# Mutations in a minibinder against a phage gp6-like connector protein

The phage gp6-like head-tail connector protein from Comamonadaceae presents a helical surface where nonpolar side chains lie close to acidic ones. A binder must shield the former from water without leaving the latter buried and unpaired. All structures and binding outcomes described here come from computational prediction, not measurement.

Target sequence: MAIELVTLGQAKAHLRVTHAHEDSDIQLKLNAATRMALAFLDRDVFSTQAELDAAVAAGTARPCPLLAADDDMDMVRAGILLTLGDLFANREEVVTGTITSQLPTGAKACLLPLRRMGA

Starting minibinder, 67 residues: SLPVDEEEIVRLLAEMAAAGLSDRLLRKWLFRYLPEITGRRYSEAEYEEAVRRIFERFLEAREAAAQ

Predicted starting complex, target first:
């Protein structure tokens, strides 16, 4: 996943963590939370307009793509942060073992309005 | 779907606000998606009243917590 929607700093601010000795663990969980949110969203997200335009021109963009800078992406960032908070609270769980059906209700609520319509 | 009751929606709004969402975006979200979030059918009048009531409860809870 090349796109960084939530930075480690933003993640730590959300978790209210001020020290650095959990940074690699938080980053791992942030990466998992990002993958989980994007899988639920099921829409292409592009970093730049140029990348989006190129994908549309090449016929590789699925319907209703998003740009990382769109205002609606705050809903996605919130969904990522809520998912991260859940993963952080459940430290003994393997991240990959919780991904497919385990988005917290709050994260689903953030993402659902933006989720790709079926078909 | 998210079949949650209105009391859980107030808690969700608080969680979403803590994750950085503005009051305007939260109200827009609630107004546009309430039936899907609750899994309930609303008459037009029930819908408007529920949105207003739920958001007022969220604001009151946040103000109380800021005390």

Each candidate is compared with the parent sequence, meaning the best design up to that point. Residues belong to the binder unless assigned to the target.

## Leu2Phe and Ala19Ile

With phenylalanine in place of Leu2 and isoleucine in place of Ala19, predicted binding is reduced. In the parent, loop residue Leu2 lies against target Lys108 and Ala109, while Ala19 in helix 1 meets target Ala78 and Leu82. Both mutations add bulk, but the candidate cannot be placed reliably on the target, so crowding is only a possible cause.

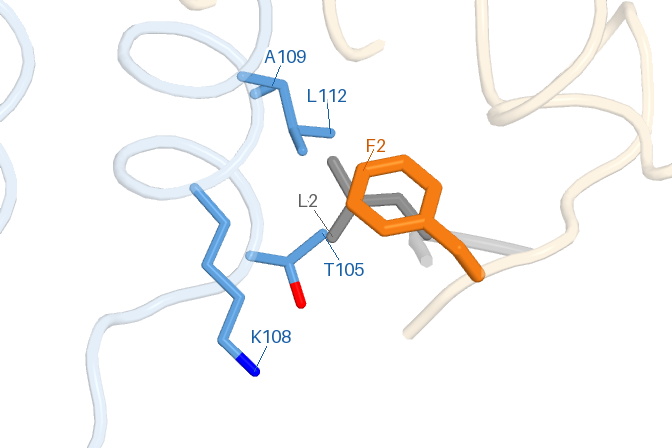
Phenylalanine in place of Leu2 near target Lys108 and Ala109, with the old side chain gray, the new one orange and target residues blue. Each close-up shows one of several predicted models, with close polar atoms joined by dashes; the text follows the consensus of the predictions, so the two can differ.

## Leu12Thr and Ala19Leu

Threonine in place of Leu12 and leucine in place of Ala19 greatly improve predicted binding. Position 12, in helix 1, trades packing against target Thr105 for glancing contact with target Gly106 and Ala109. Leu19 keeps alanine's partners and also reaches target His14 and Leu81, plausibly burying more nonpolar surface. Elsewhere, Arg24 and Arg32 gain salt bridges to target Asp71 and Asp72, respectively, so the benefit may be partly indirect. Both mutations are carried forward.

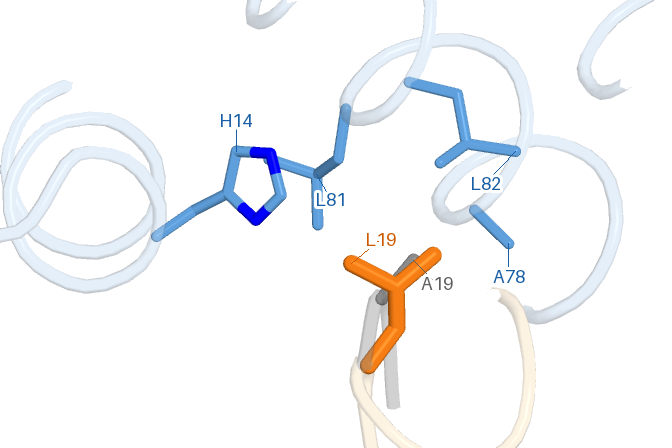
Leucine in place of Ala19, with target His14, Ala78, Leu81 and Leu82.

## Arg24Phe and Glu36Asp

A candidate with phenylalanine in place of Arg24 and aspartate in place of Glu36 ranks far worse. In the parent's helix 2, Arg24 pairs with target Asp71 and Glu36 rests on target Leu112. Phenylalanine cannot form that salt bridge and aspartate has less reach. Either could matter, but no dependable complex emerges.

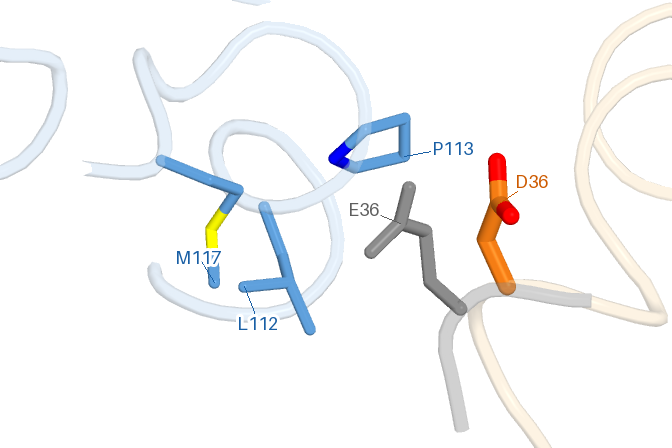
Aspartate in place of Glu36, near target Leu112, Pro113 and Met117.

## Lys28Thr and Tyr33Leu

Threonine in place of Lys28, together with leucine in place of Tyr33, is predicted to be very harmful. Helix 2 gives up a lysine paired with target Asp72 and a ring covering target Ala109, Leu112 and Pro113. The new arrangement is uncertain, and lost charge and lost aromatic surface are both plausible causes.

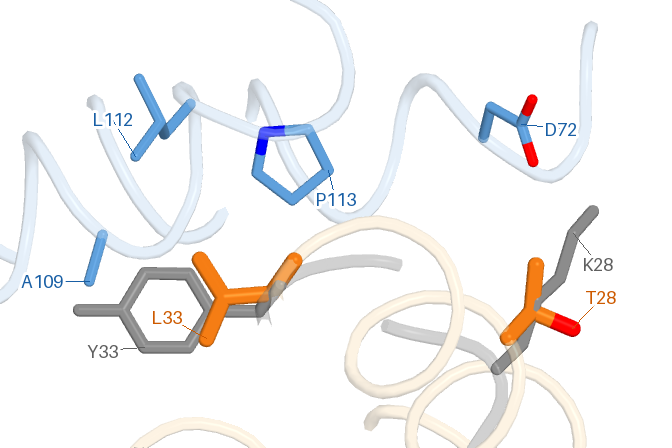
Leucine in place of Tyr33 and threonine in place of Lys28, with target Asp72, Ala109, Leu112 and Pro113.

## Thr12Asn and Glu36Ile

Given asparagine in place of Thr12 and isoleucine in place of Glu36, the design is predicted to bind far better. Position 12 stays peripheral, just brushing target Ala109. Ile36 extends glutamate's contact with target Leu112 to target Pro113, and Glu15 gains contact with target Leu82. A hydrocarbon probably suits the leucine and proline better than a carboxylate does, although neither mutation is tested alone. Both enter the parent sequence.

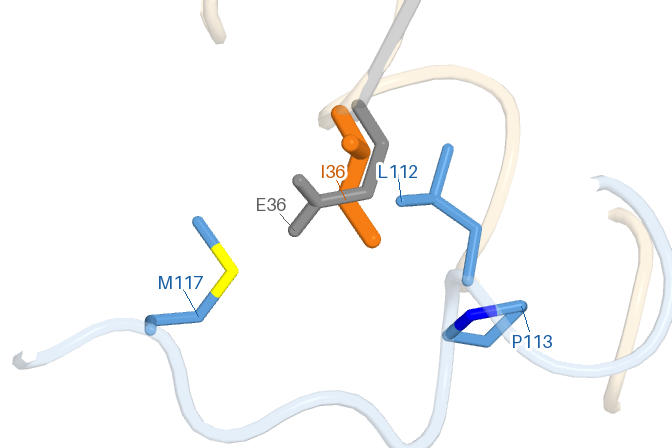
Isoleucine in place of Glu36, beside target Leu112, Pro113 and Met117.

## Glu8Phe, Arg32Val and Ile37Val

Predicted binding is sharply reduced by phenylalanine in place of Glu8 and valine in place of both Arg32 and Ile37. Positions 8 and 37 make marginal contact at most, before or after. Val32 lies against target Ala109, Leu112 and Pro113 but lacks arginine's salt bridge to target Asp72. The binder shifts, and Arg24 switches from target Asp71 to Asp72. Added nonpolar contact apparently fails to compensate for the disturbed charge pairing.

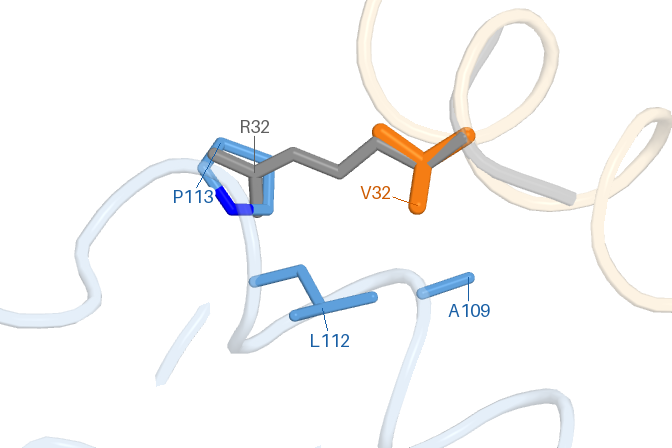
Valine in place of Arg32 near target Ala109, Leu112 and Pro113, with the parent superimposed on the new pose.

## Lys28Tyr and Arg32Ile

Tyrosine in place of Lys28 and isoleucine in place of Arg32 make a candidate that ranks much worse. Both original side chains form salt bridges with target Asp72, and both replacements are neutral. No trustworthy binding geometry results, consistent with this aspartate needing a positive partner.

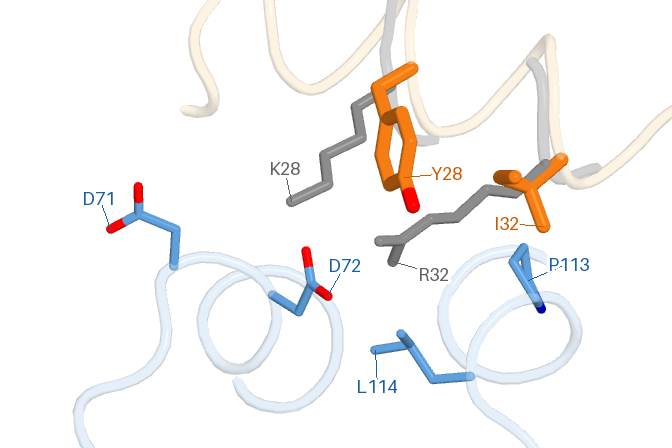
Isoleucine in place of Arg32 and tyrosine in place of Lys28, near target Asp71, Asp72 and Pro113.

## Met16Phe, Leu19Ala and Arg62Glu

With phenylalanine in place of Met16, alanine in place of Leu19 and glutamate in place of Arg62, predicted binding is improved. In helix 1, Met16 contacts target Cys110, whereas Phe16 spans target Leu82, Ala109 and Cys110. Ala19 retains target Ala78 and Leu81 but releases target His14 and Leu82, so the ring may cover some surface that leucine vacates. Position 62, in helix 3, has no persistent target contact in either form, and contacts cannot explain any contribution from it. All three mutations are kept.

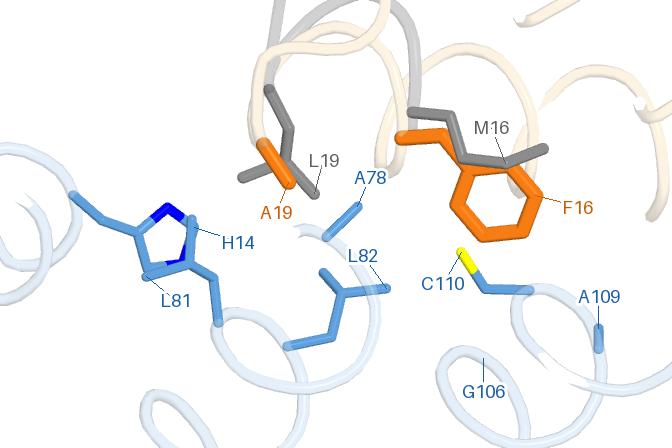
Alanine in place of Leu19 and phenylalanine in place of Met16, with target Ala78, Leu81, Leu82, Ala109 and Cys110.

## Phe16Met and Ile36Phe

The candidate carrying methionine in place of Phe16 and phenylalanine in place of Ile36 is predicted to bind far worse. It removes the ring spanning target Leu82, Ala109 and Cys110 and adds one where isoleucine meets target Leu112 and Pro113. Its placement is unresolved. Earlier parents accommodate Met16, which casts suspicion on the bulk of Phe36.

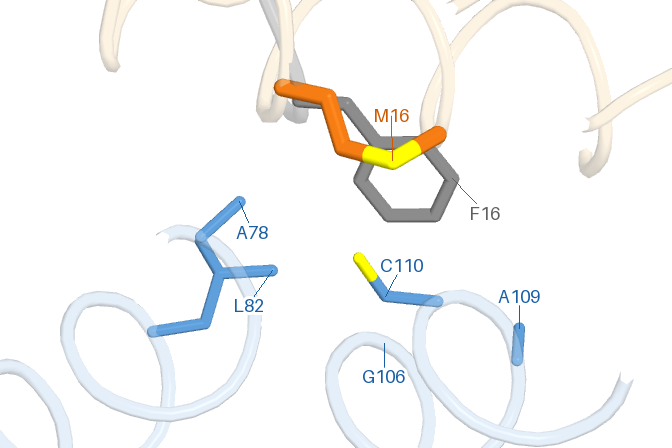
Methionine in place of Phe16, overlaid on the parent's pose near target Leu82, Ala109 and Cys110.

## Arg32Lys and Tyr33Phe

Lysine in place of Arg32 and phenylalanine in place of Tyr33 strongly reduce predicted binding. The parent residues both touch target Pro113, and Arg32 also pairs with target Asp72. Charge and aromaticity are preserved, yet the complex is no longer well defined. Arginine's broad guanidinium group or tyrosine's hydroxyl may matter, but the contacts do not settle this.

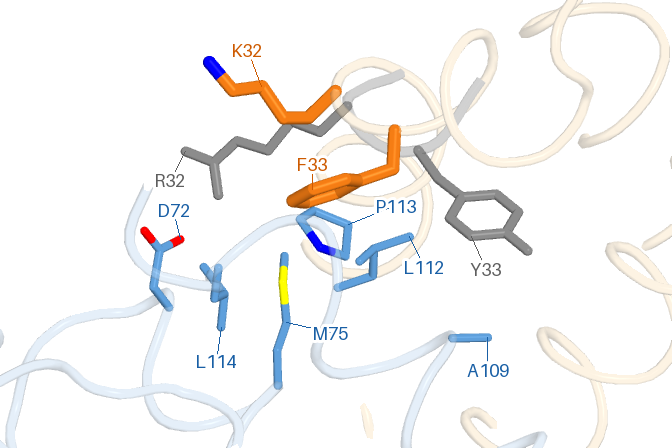
Phenylalanine in place of Tyr33 and lysine in place of Arg32, overlaid on the parent's pose near target Asp72, Leu112 and Pro113.

## Ala19Ile and Leu25Phe

With isoleucine in place of Ala19 and phenylalanine in place of Leu25, the design ranks worse. Position 19 keeps target Ala78 and exchanges target Leu81 for Leu82. Phe25, in helix 2, meets target Asp71 and Asp74 just as leucine does. Lys28 gains a salt bridge to target Asp71, but Trp29 loses its hydrogen bond to the backbone of target Cys110, suggesting that the larger side chains disturb the neighboring fit.

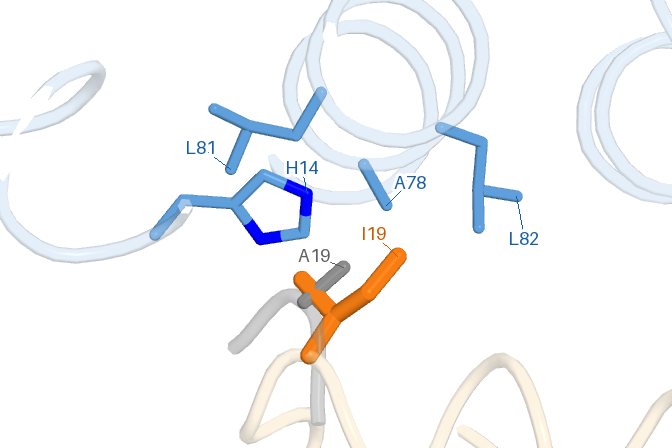
Isoleucine in place of Ala19, with target His14, Ala78, Leu81 and Leu82.

## Glu15Arg, Ala19Leu and Leu21Val

Arginine in place of Glu15, leucine in place of Ala19 and valine in place of Leu21 leave predicted binding essentially unchanged. Position 15, in helix 1, only skims the target with either charge. Leu19 regains target His14 and Leu82, while the shortened loop residue 21 keeps target Met75 but loses target Asp74 and Ala78. Gains and losses may cancel, and the parent sequence is retained.

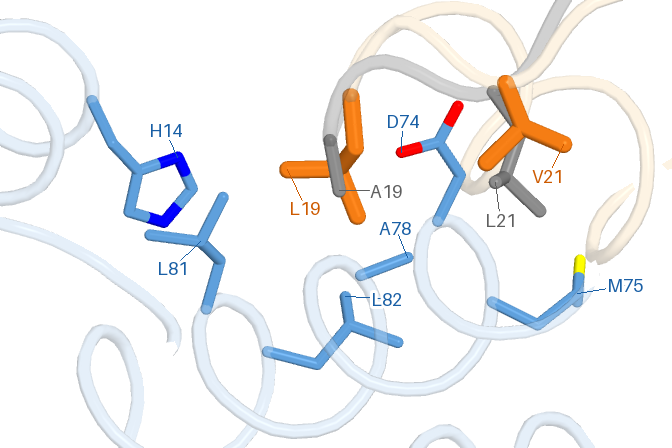
Leucine in place of Ala19 and valine in place of Leu21, with target His14, Asp74, Met75, Ala78 and Leu82.

## Ala19Ile and Trp29Ile

Isoleucine in place of both Ala19 and Trp29 is predicted to be highly harmful. From helix 2, Trp29 contacts target Met75, Ala109, Cys110 and Pro113 and hydrogen bonds to the target backbone. Isoleucine offers neither the broad ring nor its donor nitrogen, and the candidate has no reliable docking position. Losing tryptophan is the likelier cause, although Ile19 also appears in two earlier candidates that rank worse.

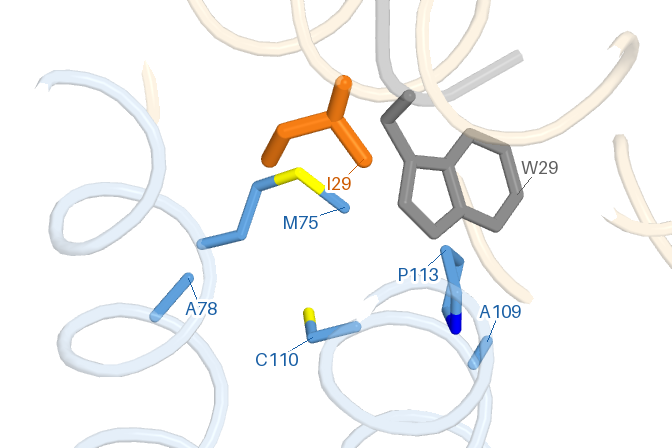
Isoleucine in place of Trp29, among target Met75, Ala109, Cys110 and Pro113.

## Leu21Val and Arg24Met

Combining valine in place of Leu21 with methionine in place of Arg24 gives a design predicted to bind much worse. The mutations shorten a side chain lying on target Asp74, Met75 and Ala78 and remove the charge paired with target Asp71. New contacts cannot be assigned with confidence. Because Val21 is tolerated in another combination, the lost salt bridge is the stronger suspect.

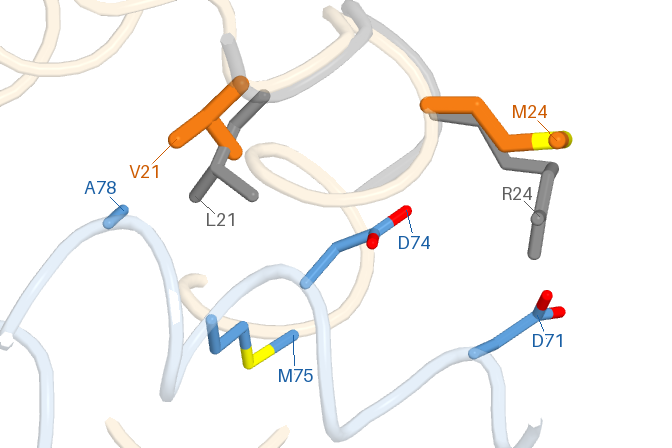
Valine in place of Leu21 and methionine in place of Arg24, overlaid on the parent's pose near target Asp71, Asp74, Met75 and Ala78.

## Arg32Ile and Arg40Tyr

With isoleucine in place of Arg32 and tyrosine in place of Arg40, predicted binding is greatly reduced. Loop residue Arg40 makes no lasting target contact, whereas Arg32 engages target Asp72 and Pro113. The candidate's orientation is uncertain, but the result fits the poor ranking of the other combinations that replace Arg32.

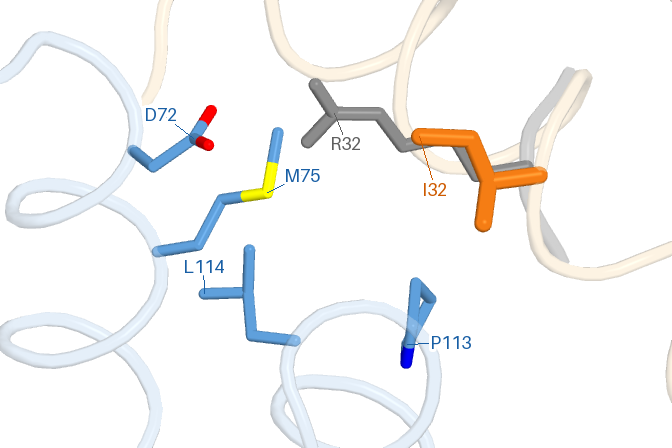
Isoleucine in place of Arg32, overlaid on the parent's pose near target Asp72 and Pro113.

## Lys28His and Tyr33Glu

A design with histidine in place of Lys28 and glutamate in place of Tyr33 ranks far worse. Histidine, shorter and mostly neutral, is unlikely to reproduce lysine's contacts with target Asp72 and Met75. Glutamate puts a charge where tyrosine covers nonpolar target Ala109, Leu112 and Pro113. Without a well-defined complex, both explanations remain tentative.

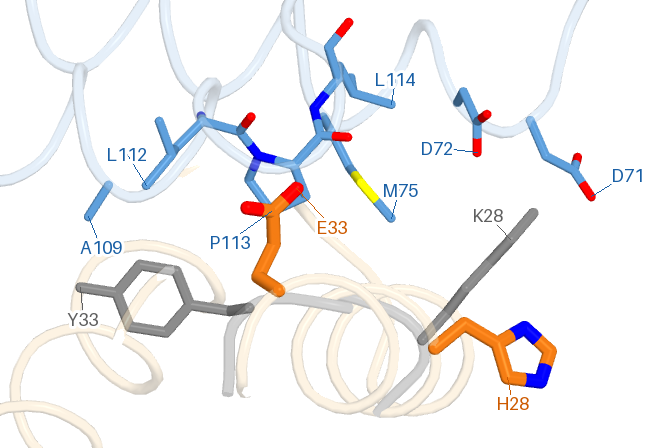
Glutamate in place of Tyr33 and histidine in place of Lys28, overlaid on the parent's pose near target Asp72, Met75, Leu112 and Pro113.

## The final design and what the predictions favor

The best design overall has asparagine in place of Leu12, phenylalanine in place of Met16, isoleucine in place of Glu36 and glutamate in place of Arg62. It ranks far better than the starting design, and its interface is predicted with confidence.

Final sequence: SLPVDEEEIVRNLAEFAAAGLSDRLLRKWLFRYLPIITGRRYSEAEYEEAVRRIFERFLEAEEAAAQ

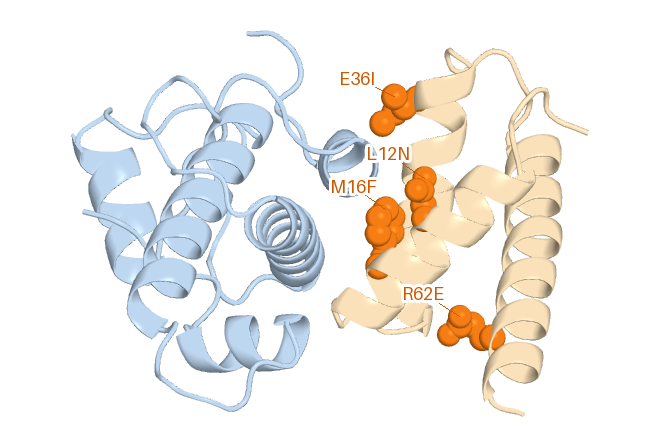
The whole final complex, with the target pale blue, the binder pale orange and side chains that differ from the start shown as orange spheres.

Because every candidate combines mutations, preferences at single positions are inferences. The predictions favor a nonpolar face centered on Trp29, which combines broad packing with hydrogen bonding to the backbone of target Ala109 and Cys110. On one side, aromatic Phe16 reaches target Leu82, and Leu21 covers target Met75 and Ala78. On the other, Tyr33 and aliphatic Ile36 cover target Leu112 and Pro113. Position 19 accepts alanine or leucine. Along the acidic edge, where Leu25 also rests, long positive side chains are favored: Arg24 for target Asp71, and Lys28 and Arg32 for target Asp72.

The predictions disfavor combinations that neutralize these three charges, replace Trp29 or Tyr33, or introduce isoleucine at position 19 or phenylalanine at 25 or 36. Even the conservative pairing of Lys32 with Phe33 is predicted to be very harmful, suggesting that this site depends on side-chain shape as well as charge and hydrophobicity.